# Reshaping a minibinder against bacterial Cu,Zn superoxide dismutase

The target, a bacterial Cu,Zn superoxide dismutase: MILIAFAAVLLAQADAGAPAAAPATTTVNLIDAKNKAVGTAKLTQTAHGVLIAVDLHGLKPGMHAIHIHETAKCEPPAFKSAGGHDNPGKKQHGFMNAEGAHAGDLPNIEVPANGKVKAELLAHDETLEGADGLFAGDGSALVIHAKADDYKSQPAGDAGDRVACGLIQK

The starting 76-residue minibinder: MLELIFDEEYGFLASINEKTKRILIYFPGGNYVKFSYDDYTLEEAVELLRKRGYVIVAYLSEEDEEKVEKFLAKFQ

Predicted structure:
């Protein structure tokens, strides 16, 4: 186990940057296919992407894909109205794909046996504001899938059905 | 200095903070996920990471965890 060399390098890069104006933020309310509330995600603009803090319940245990979708519509039960992944860069899906990833691609979340998950994800290639930002137009959607993203299969990592959806709006 | 090397067999790299019971999983392009393993023993958390194909490269303090997150956020 190599513990100290990695940490020592990262300590040398500590940043004491100046205070900034309060960051843009929004709260996403997620529903399942039966229009039942399954929790929230708080999105916060950072200097290097969008921080997504999820607080979810009522999900089946195991890994679930989570993605940002291009259309601010969450019509149950299938949530097809959310469209495809947010992808202004016109890339392929997947963190394991050399031609990837979609800006809306995110790491899978692990849901414990009790169906409740709190996790923080950094979406490095997203921004809330701006022409390609998540608030642009009518907004966007946060979508959770039934299965894990395999990080390479097109177009969505073979993640299965969309089981939860919430609107990302200013 | 340990360089993070992605390998398709091993998948993405992970670090564990035993004091806070948090796992940080590193993804290309500065993306990451962080979550608590409060419902697992350390051994169960390690086995879960291995089953998912993650490689554990560090056991971090809380201060080191924040610095890793800031470093990854600057990755381009």
């Amino acid at each position: 186990m190599i513990l100290i060399a990695f940490a020592a390098v990262l300590l040398a890069q500590a940043d004491a940057g100046a205070p900034a104006a309060a960051p843009a933020t929004t709260t996403v309310n997620l529903i399942d296919a039966k229009n039942k509330a399954v929790g929230t995600a708080k999105l916060t603009q950072t200097a290097h992407g969008v921080l997504i803090a999820v607080d979810l319940h009522g999900l089946k245990p195991g890994m679930h894909a989570i993605h940002i979708h291009e259309t601010a519509k969450c019509e149950p039960p299938a949530f097809k109205s959310a469209g495809g992944h947010d992808n202004p860069g016109k890339k392929q899906h997947g963190f394991m794909n050399a031609e990837g990833a979609h800006a809306g691609d995110l790491p899978n979340i692990e849901v414990p046996a009790n169906g409740k998950v709190k996790a923080e994800l950094l979406a490095h290639d997203e921004t809330l504001e701006g022409a390609d930002g998540l608030f642009a137009g009518d907004g966007s959607a946060l979508v959770i899938h039934a299965k894990a993203d395999d990080y390479k299969s097109q177009p969505a990592g073979d993640a299965g059905d969309r089981v939860a959806c919430g609107l990302i709006q200013k | 200095m340990l360089e993070l090397i992605f390998d398709e067999e091993y998948g993405f790299l992970a670090s564990i903070n035993e004091k806070t019971k948090r796992i940080l999983i590193y993804f290309p392009g500065g993306n990451y996920v962080k979550f608590s393993y409060d419902d697992y023993t350390l051994e169960e958390a390690v086995e879960l990471l291995r089953k998912r194909g993650y490689v554990i490269v560090a056991y971090l303090s809380e201060e080191d965890e924040e610095k890793v997150e800031k470093f990854l956020a600057k990755f381009q």

The binder's third strand paired with the target strand carrying Glu120 and Leu122. Alongside, binder side chains covered a hydrophobic patch formed by target loop residues Phe95, Met96, Pro107 and Tyr151. The binder's first helix reached target Met63 and Glu110, and its second reached target His48 and His124.

All structures and binding effects described here were computed, not measured.

## p.Lys34Leu + p.Arg52Asn

Binder Lys34, in the third strand, made a backbone hydrogen bond and a salt bridge with target Glu120. Arg52, in the first helix, lay against target Met63 and formed a salt bridge with Glu110.

The short version: likely worse binding, so the starting design remained the current lead. The variant could not be placed reliably. Both mutations removed a positive charge facing a glutamate, which plausibly explained the loss.

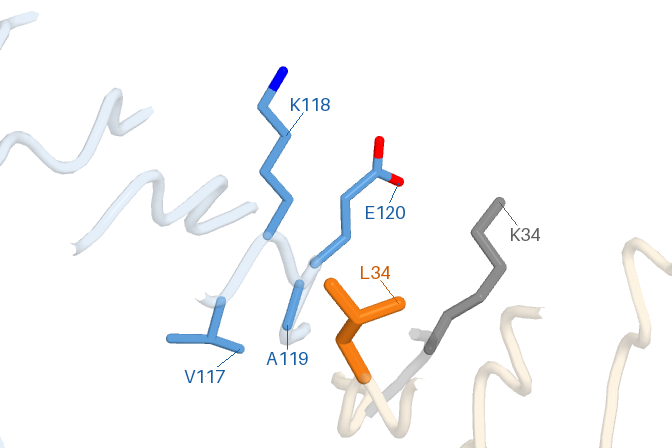
p.Lys34Leu overlaid on the starting pose near target Glu120, with the old side chain gray, the new one orange and target residues blue. Each close-up shows one of several predicted models, with close polar atoms joined by dashes; the description keeps to bonds found in a majority of the models.

## p.Phe27Ala + p.Phe71Lys

Binder Phe27, in the second strand, touched target Phe95, Pro107 and Tyr151. Phe71, in the second helix, had no consistent target contact.

Predicted engagement intensified greatly, and this variant became the current lead. Ala27 still met target Phe95 and Pro107, while Lys71 stayed off the interface. The binder shifted, and its Glu8 left target Met96. The smaller alanine may have let it settle better, or lysine may have suited the helix surface; the two effects could not be separated.

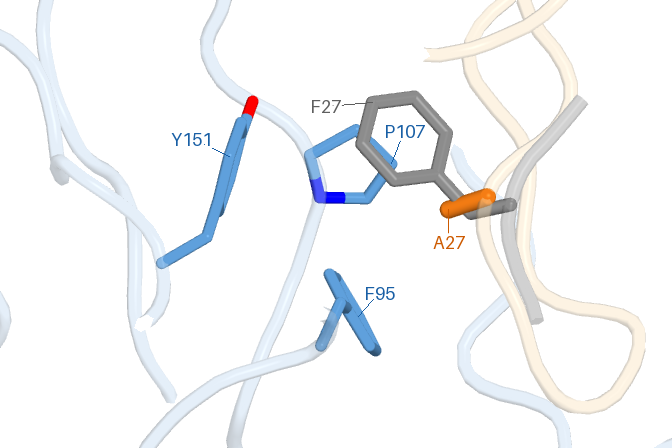
p.Phe27Ala with target Phe95, Pro107 and Tyr151.

## p.Phe12Gly + p.Gly29Leu

Both positions lay in binder loops. Phe12 covered target Phe95, Met96 and Tyr151, and the Gly29 backbone hydrogen-bonded to target His124.

We'd expect binding far weaker than the current lead's. No dependable pose emerged. Losing the ring probably uncovered the hydrophobic patch, and leucine may have strained a loop suited to glycine.

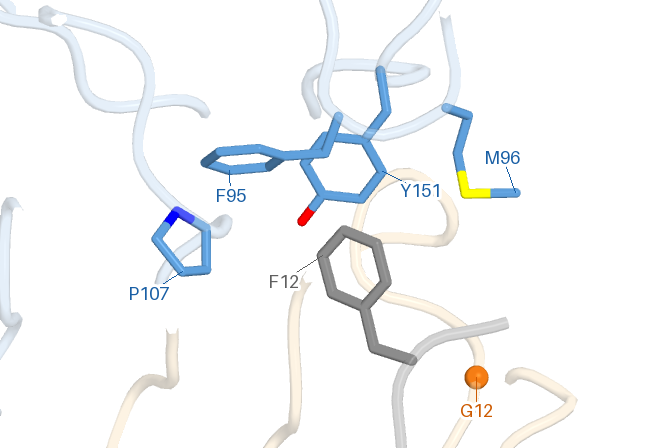
p.Phe12Gly overlaid on the lead's pose, with target Phe95, Met96 and Tyr151.

## p.Leu48Lys + p.Ala73Glu

Binder Leu48, in the first helix, rested against target Glu110, and Ala73, in the second, against target His48.

In short, binding was likely much worse, with no well-defined complex. Lysine near a glutamate looked favorable on paper, so the contacts offered no clear explanation.

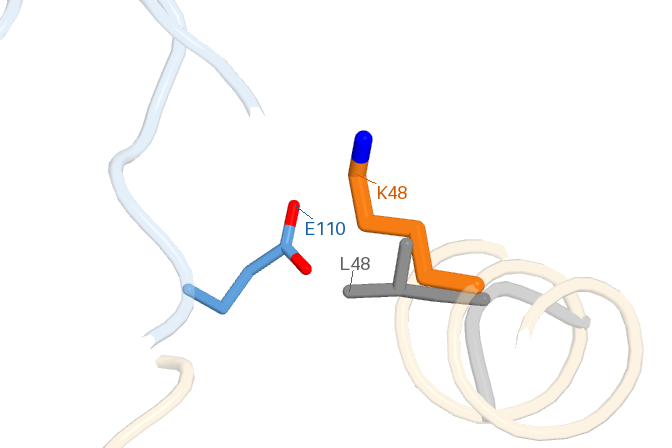
p.Leu48Lys overlaid on the lead's pose, with target Glu110.

## p.Asn17His + p.Val33Gln

Binder Asn17, in the first strand, had no regular target partner. Val33, in the pairing strand, sat against target Pro107 and Leu121.

Modelled engagement waned sharply, and the binder's placement became uncertain. A longer, polar glutamine probably suited that nonpolar spot poorly, though His17 may have contributed.

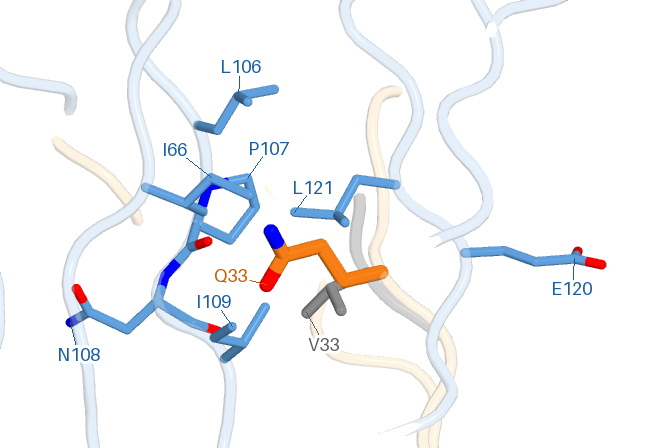
p.Val33Gln overlaid on the lead's pose, with target Pro107 and Leu121.

## p.Glu69Ile

Binder Glu69 lay in the second helix, without lasting target contact.

We'd expect stronger binding than the current lead's, and the mutation was carried forward. Ile69 found no steady partner either, so the contacts did not explain the gain. An effect on the binder's own fold was possible.

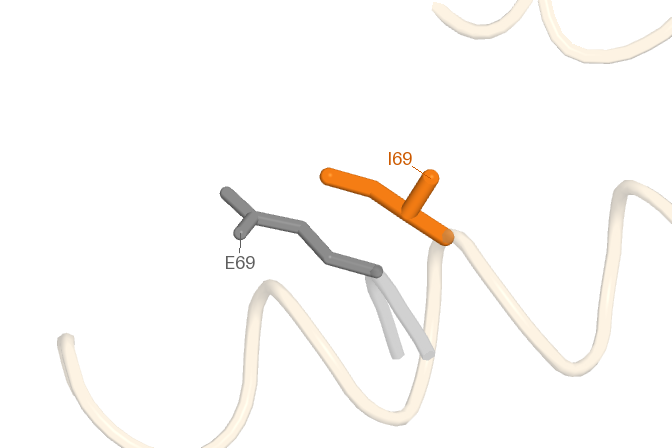
p.Glu69Ile, with no target residue close enough to draw.

## p.Gly29Asn + p.Ser61Pro

Binder Gly29 held target His124 through a backbone hydrogen bond, while Ser61 occupied a loop off the interface.

The short version: likely far worse binding. Asn29 gave up that bond, touching target Phe95 and hydrogen-bonding to Asp125 instead. Binder Asn31 gained a hydrogen bond to the target Asp105 backbone and contacts with Pro107 and Ala123, while binder Ala27 lost target Pro107. This rearrangement may have been costly, but this variant alone could not exclude the proline.

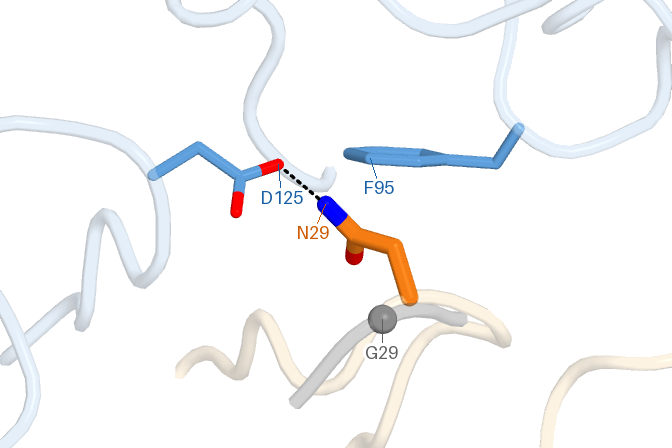
p.Gly29Asn with target Phe95 and Asp125.

## p.Gly29Asn + p.Ala73Lys

In the current lead, binder Gly29 bonded to target His124, and Ala73 no longer touched the target consistently.

Predicted engagement fell steeply. Lys73 reached target His48, while Asn29 again traded target His124 for Phe95 and Asp125, with the same changes at binder Asn31 and Ala27. Suspicion fell on the shared asparagine.

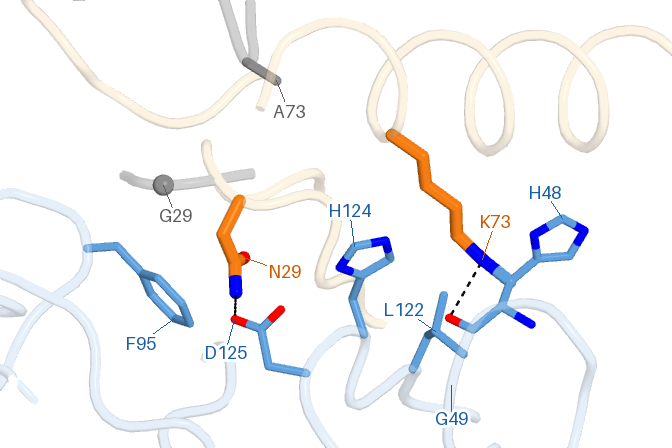
p.Gly29Asn + p.Ala73Lys with target His48, Phe95, His124 and Asp125.

## p.Phe12Arg + p.Tyr32Asp

Binder Phe12 lay across target Phe95, Met96 and Tyr151. Tyr32, in the pairing strand, shared a backbone hydrogen bond with target Leu122 and leaned against it.

We'd expect much weaker binding than the current lead's, and no convincing pose was found. Each mutation put a charge where a ring had met hydrophobic surface, probably sacrificing packing and making burial costly.

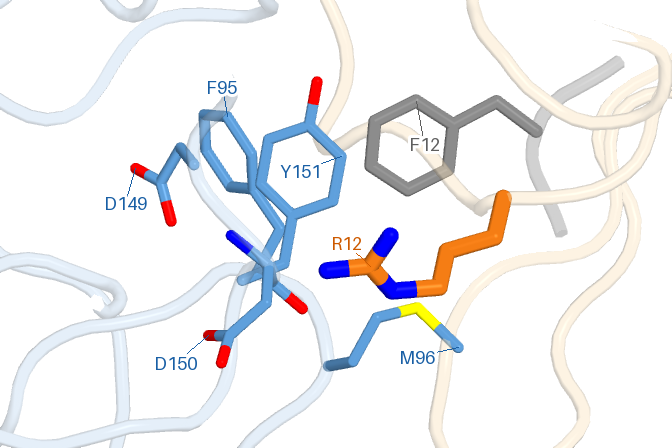
p.Phe12Arg overlaid on the lead's pose, with target Phe95, Met96 and Tyr151.

## p.Val33Ser + p.Phe35Leu

Along the pairing strand, binder Val33 contacted target Pro107 and Leu121, and Phe35 contacted target Ala119.

Put briefly, binding was likely far worse. The docking was too uncertain to assign contacts. Both side chains shrank and one became polar, presumably leaving the paired strands with less hydrophobic support.

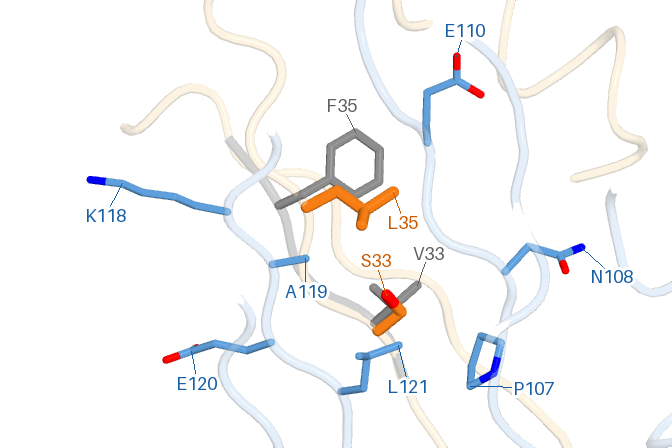
p.Val33Ser + p.Phe35Leu with target Pro107, Ala119 and Leu121.

## p.Gly29Asn

Here binder Gly29, the backbone partner of target His124, changed alone.

Computed engagement waned markedly. The pose shifted, Asn29 met target Phe95 and Asp125, binder Asn31 gained its extra contacts, and binder Ala27 lost target Pro107. Asparagine alone was therefore enough for a large predicted loss, despite the added contacts. The loop probably relied on glycine's small size or backbone freedom.

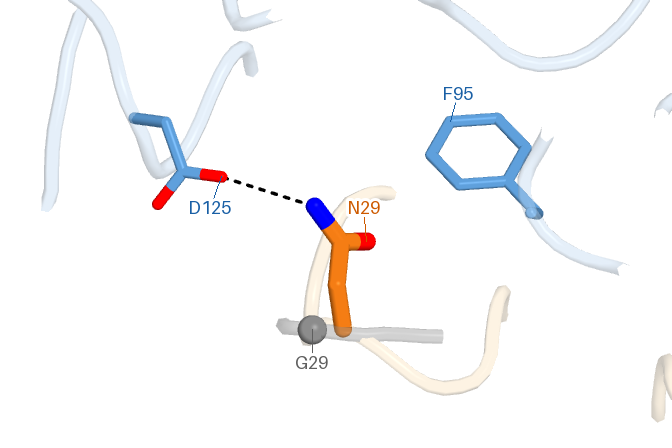
p.Gly29Asn beside target Phe95 and Asp125.

## p.Tyr32His + p.Arg52Ile

Binder Tyr32 paired with target Leu122, while Arg52 spanned target Met63 and Glu110.

We'd expect binding well below the current lead's, with no trustworthy placement. Isoleucine could not form the salt bridge, and histidine offered a smaller, more polar ring; either might have been responsible.

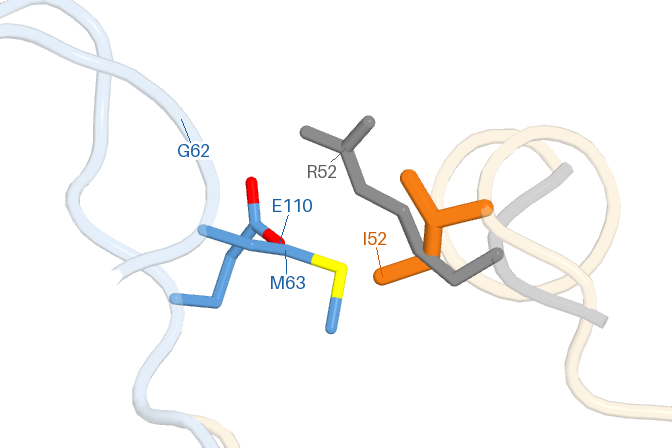
p.Arg52Ile overlaid on the lead's pose, with target Gly62, Met63 and Glu110.

## p.Ala58Gly + p.Glu63Asp

Neither binder Ala58, in a loop, nor Glu63, in the second helix, made persistent target contact.

The short version: likely better binding, and this variant became the current lead. Both new residues stayed off the interface, but binder Ala73 now touched target His124. One or both mutations may have subtly repositioned the second helix.

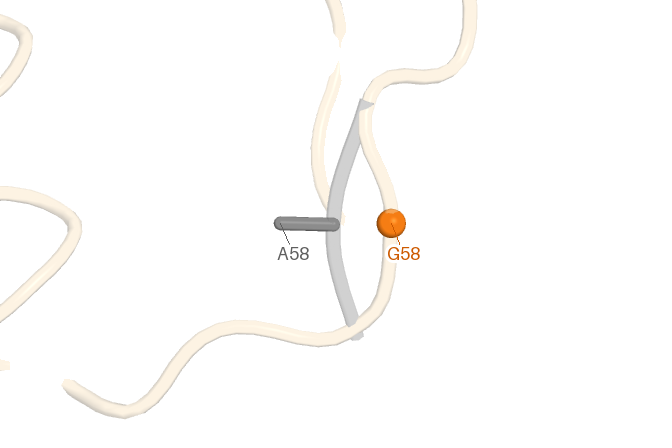
p.Ala58Gly, with no target residue near enough to show.

## p.Tyr32Phe + p.Lys34Glu

Binder Tyr32 paired with and rested on target Leu122. Lys34 by now kept only its backbone bond to target Glu120.

Predicted engagement dropped sharply. Phe32 preserved the tyrosine's contacts, and Glu34 kept the backbone bond but brought its negative charge close to target Glu120. Binder Phe35 gained target Glu110, and binder Asp39 and Tyr40 reached target Pro112, while binder Ala73 lost target His124. Repulsion seemed the likeliest cause, though the missing hydroxyl was not tested separately.

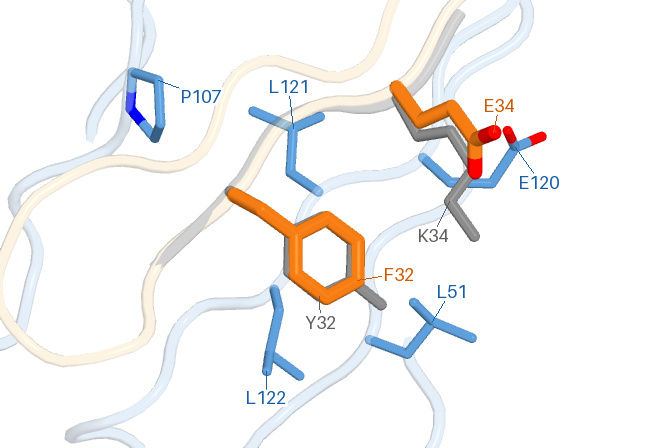
p.Tyr32Phe + p.Lys34Glu with target Glu120, Leu121 and Leu122.

## p.Gly29Arg + p.Val33Ala

Binder Gly29 bonded to target His124, and Val33 nestled against target Pro107 and Leu121.

We'd expect far weaker binding than the current lead's. Those contacts survived, but the pose shifted and Arg29 lay near the like-charged target Lys91. Binder Lys34 regained its salt bridge to target Glu120, and binder Asp39 hydrogen-bonded to target Asn114; binder Ala27 and Ala73 lost target Pro107 and His124, respectively. Repulsion, loop strain or alanine's thinner packing could have outweighed the gains.

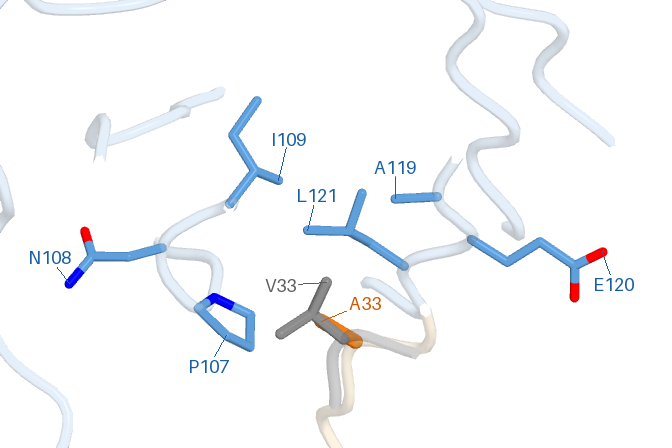
p.Val33Ala with target Pro107, Ile109 and Leu121.

## p.Phe12Gly + p.Val33Phe

Binder Phe12 covered target Phe95, Met96 and Tyr151, while Val33 met target Pro107 and Leu121.

In short, binding was likely much worse, and no reliable pose remained. A ring at position 33 evidently did not make up for the one removed at 12, and may itself have crowded the paired strands.

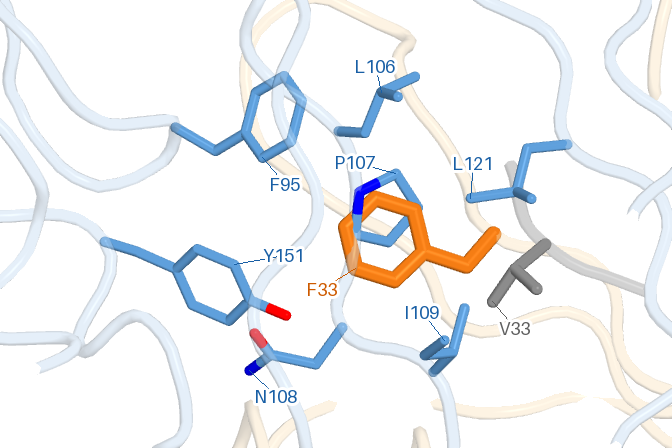
p.Val33Phe overlaid on the lead's pose, with target Phe95, Pro107 and Leu121.

## The final design and what the target wants

The best design carried p.Phe27Ala + p.Ala58Gly + p.Glu63Asp + p.Glu69Ile + p.Phe71Lys: MLELIFDEEYGFLASINEKTKRILIYAPGGNYVKFSYDDYTLEEAVELLRKRGYVIVGYLSEDDEEKVIKKLAKFQ

Its predicted binding was far better than the starting design's. The confidently modelled interface also included salt bridges from binder Glu8 to target Lys152 and from binder Arg22 to target Glu120.

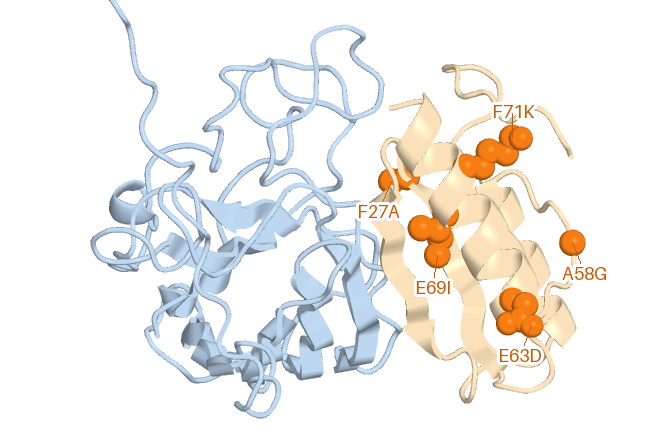
The final complex, with the target pale blue, the binder pale orange and side chains differing from the start as orange spheres.

The predictions favored a binder strand paired with target Glu120 and Leu122, carrying tyrosine at 32, a compact hydrophobic valine at 33, lysine at 34 and phenylalanine at 35. Around target Phe95, they favored an aromatic ring at binder position 12, a small side chain at 27 and glycine at 29. Opposite target Glu110, they favored keeping binder Leu48 and the positive Arg52. Of these preferences, only glycine over asparagine at 29 was isolated by a single mutation.

The predictions argued against polar or charged replacements at hydrophobic contacts, a side chain at binder position 29, and an acid facing target Glu120. They also rewarded looking beyond the interface, since four of the five retained mutations made no steady contact with the target.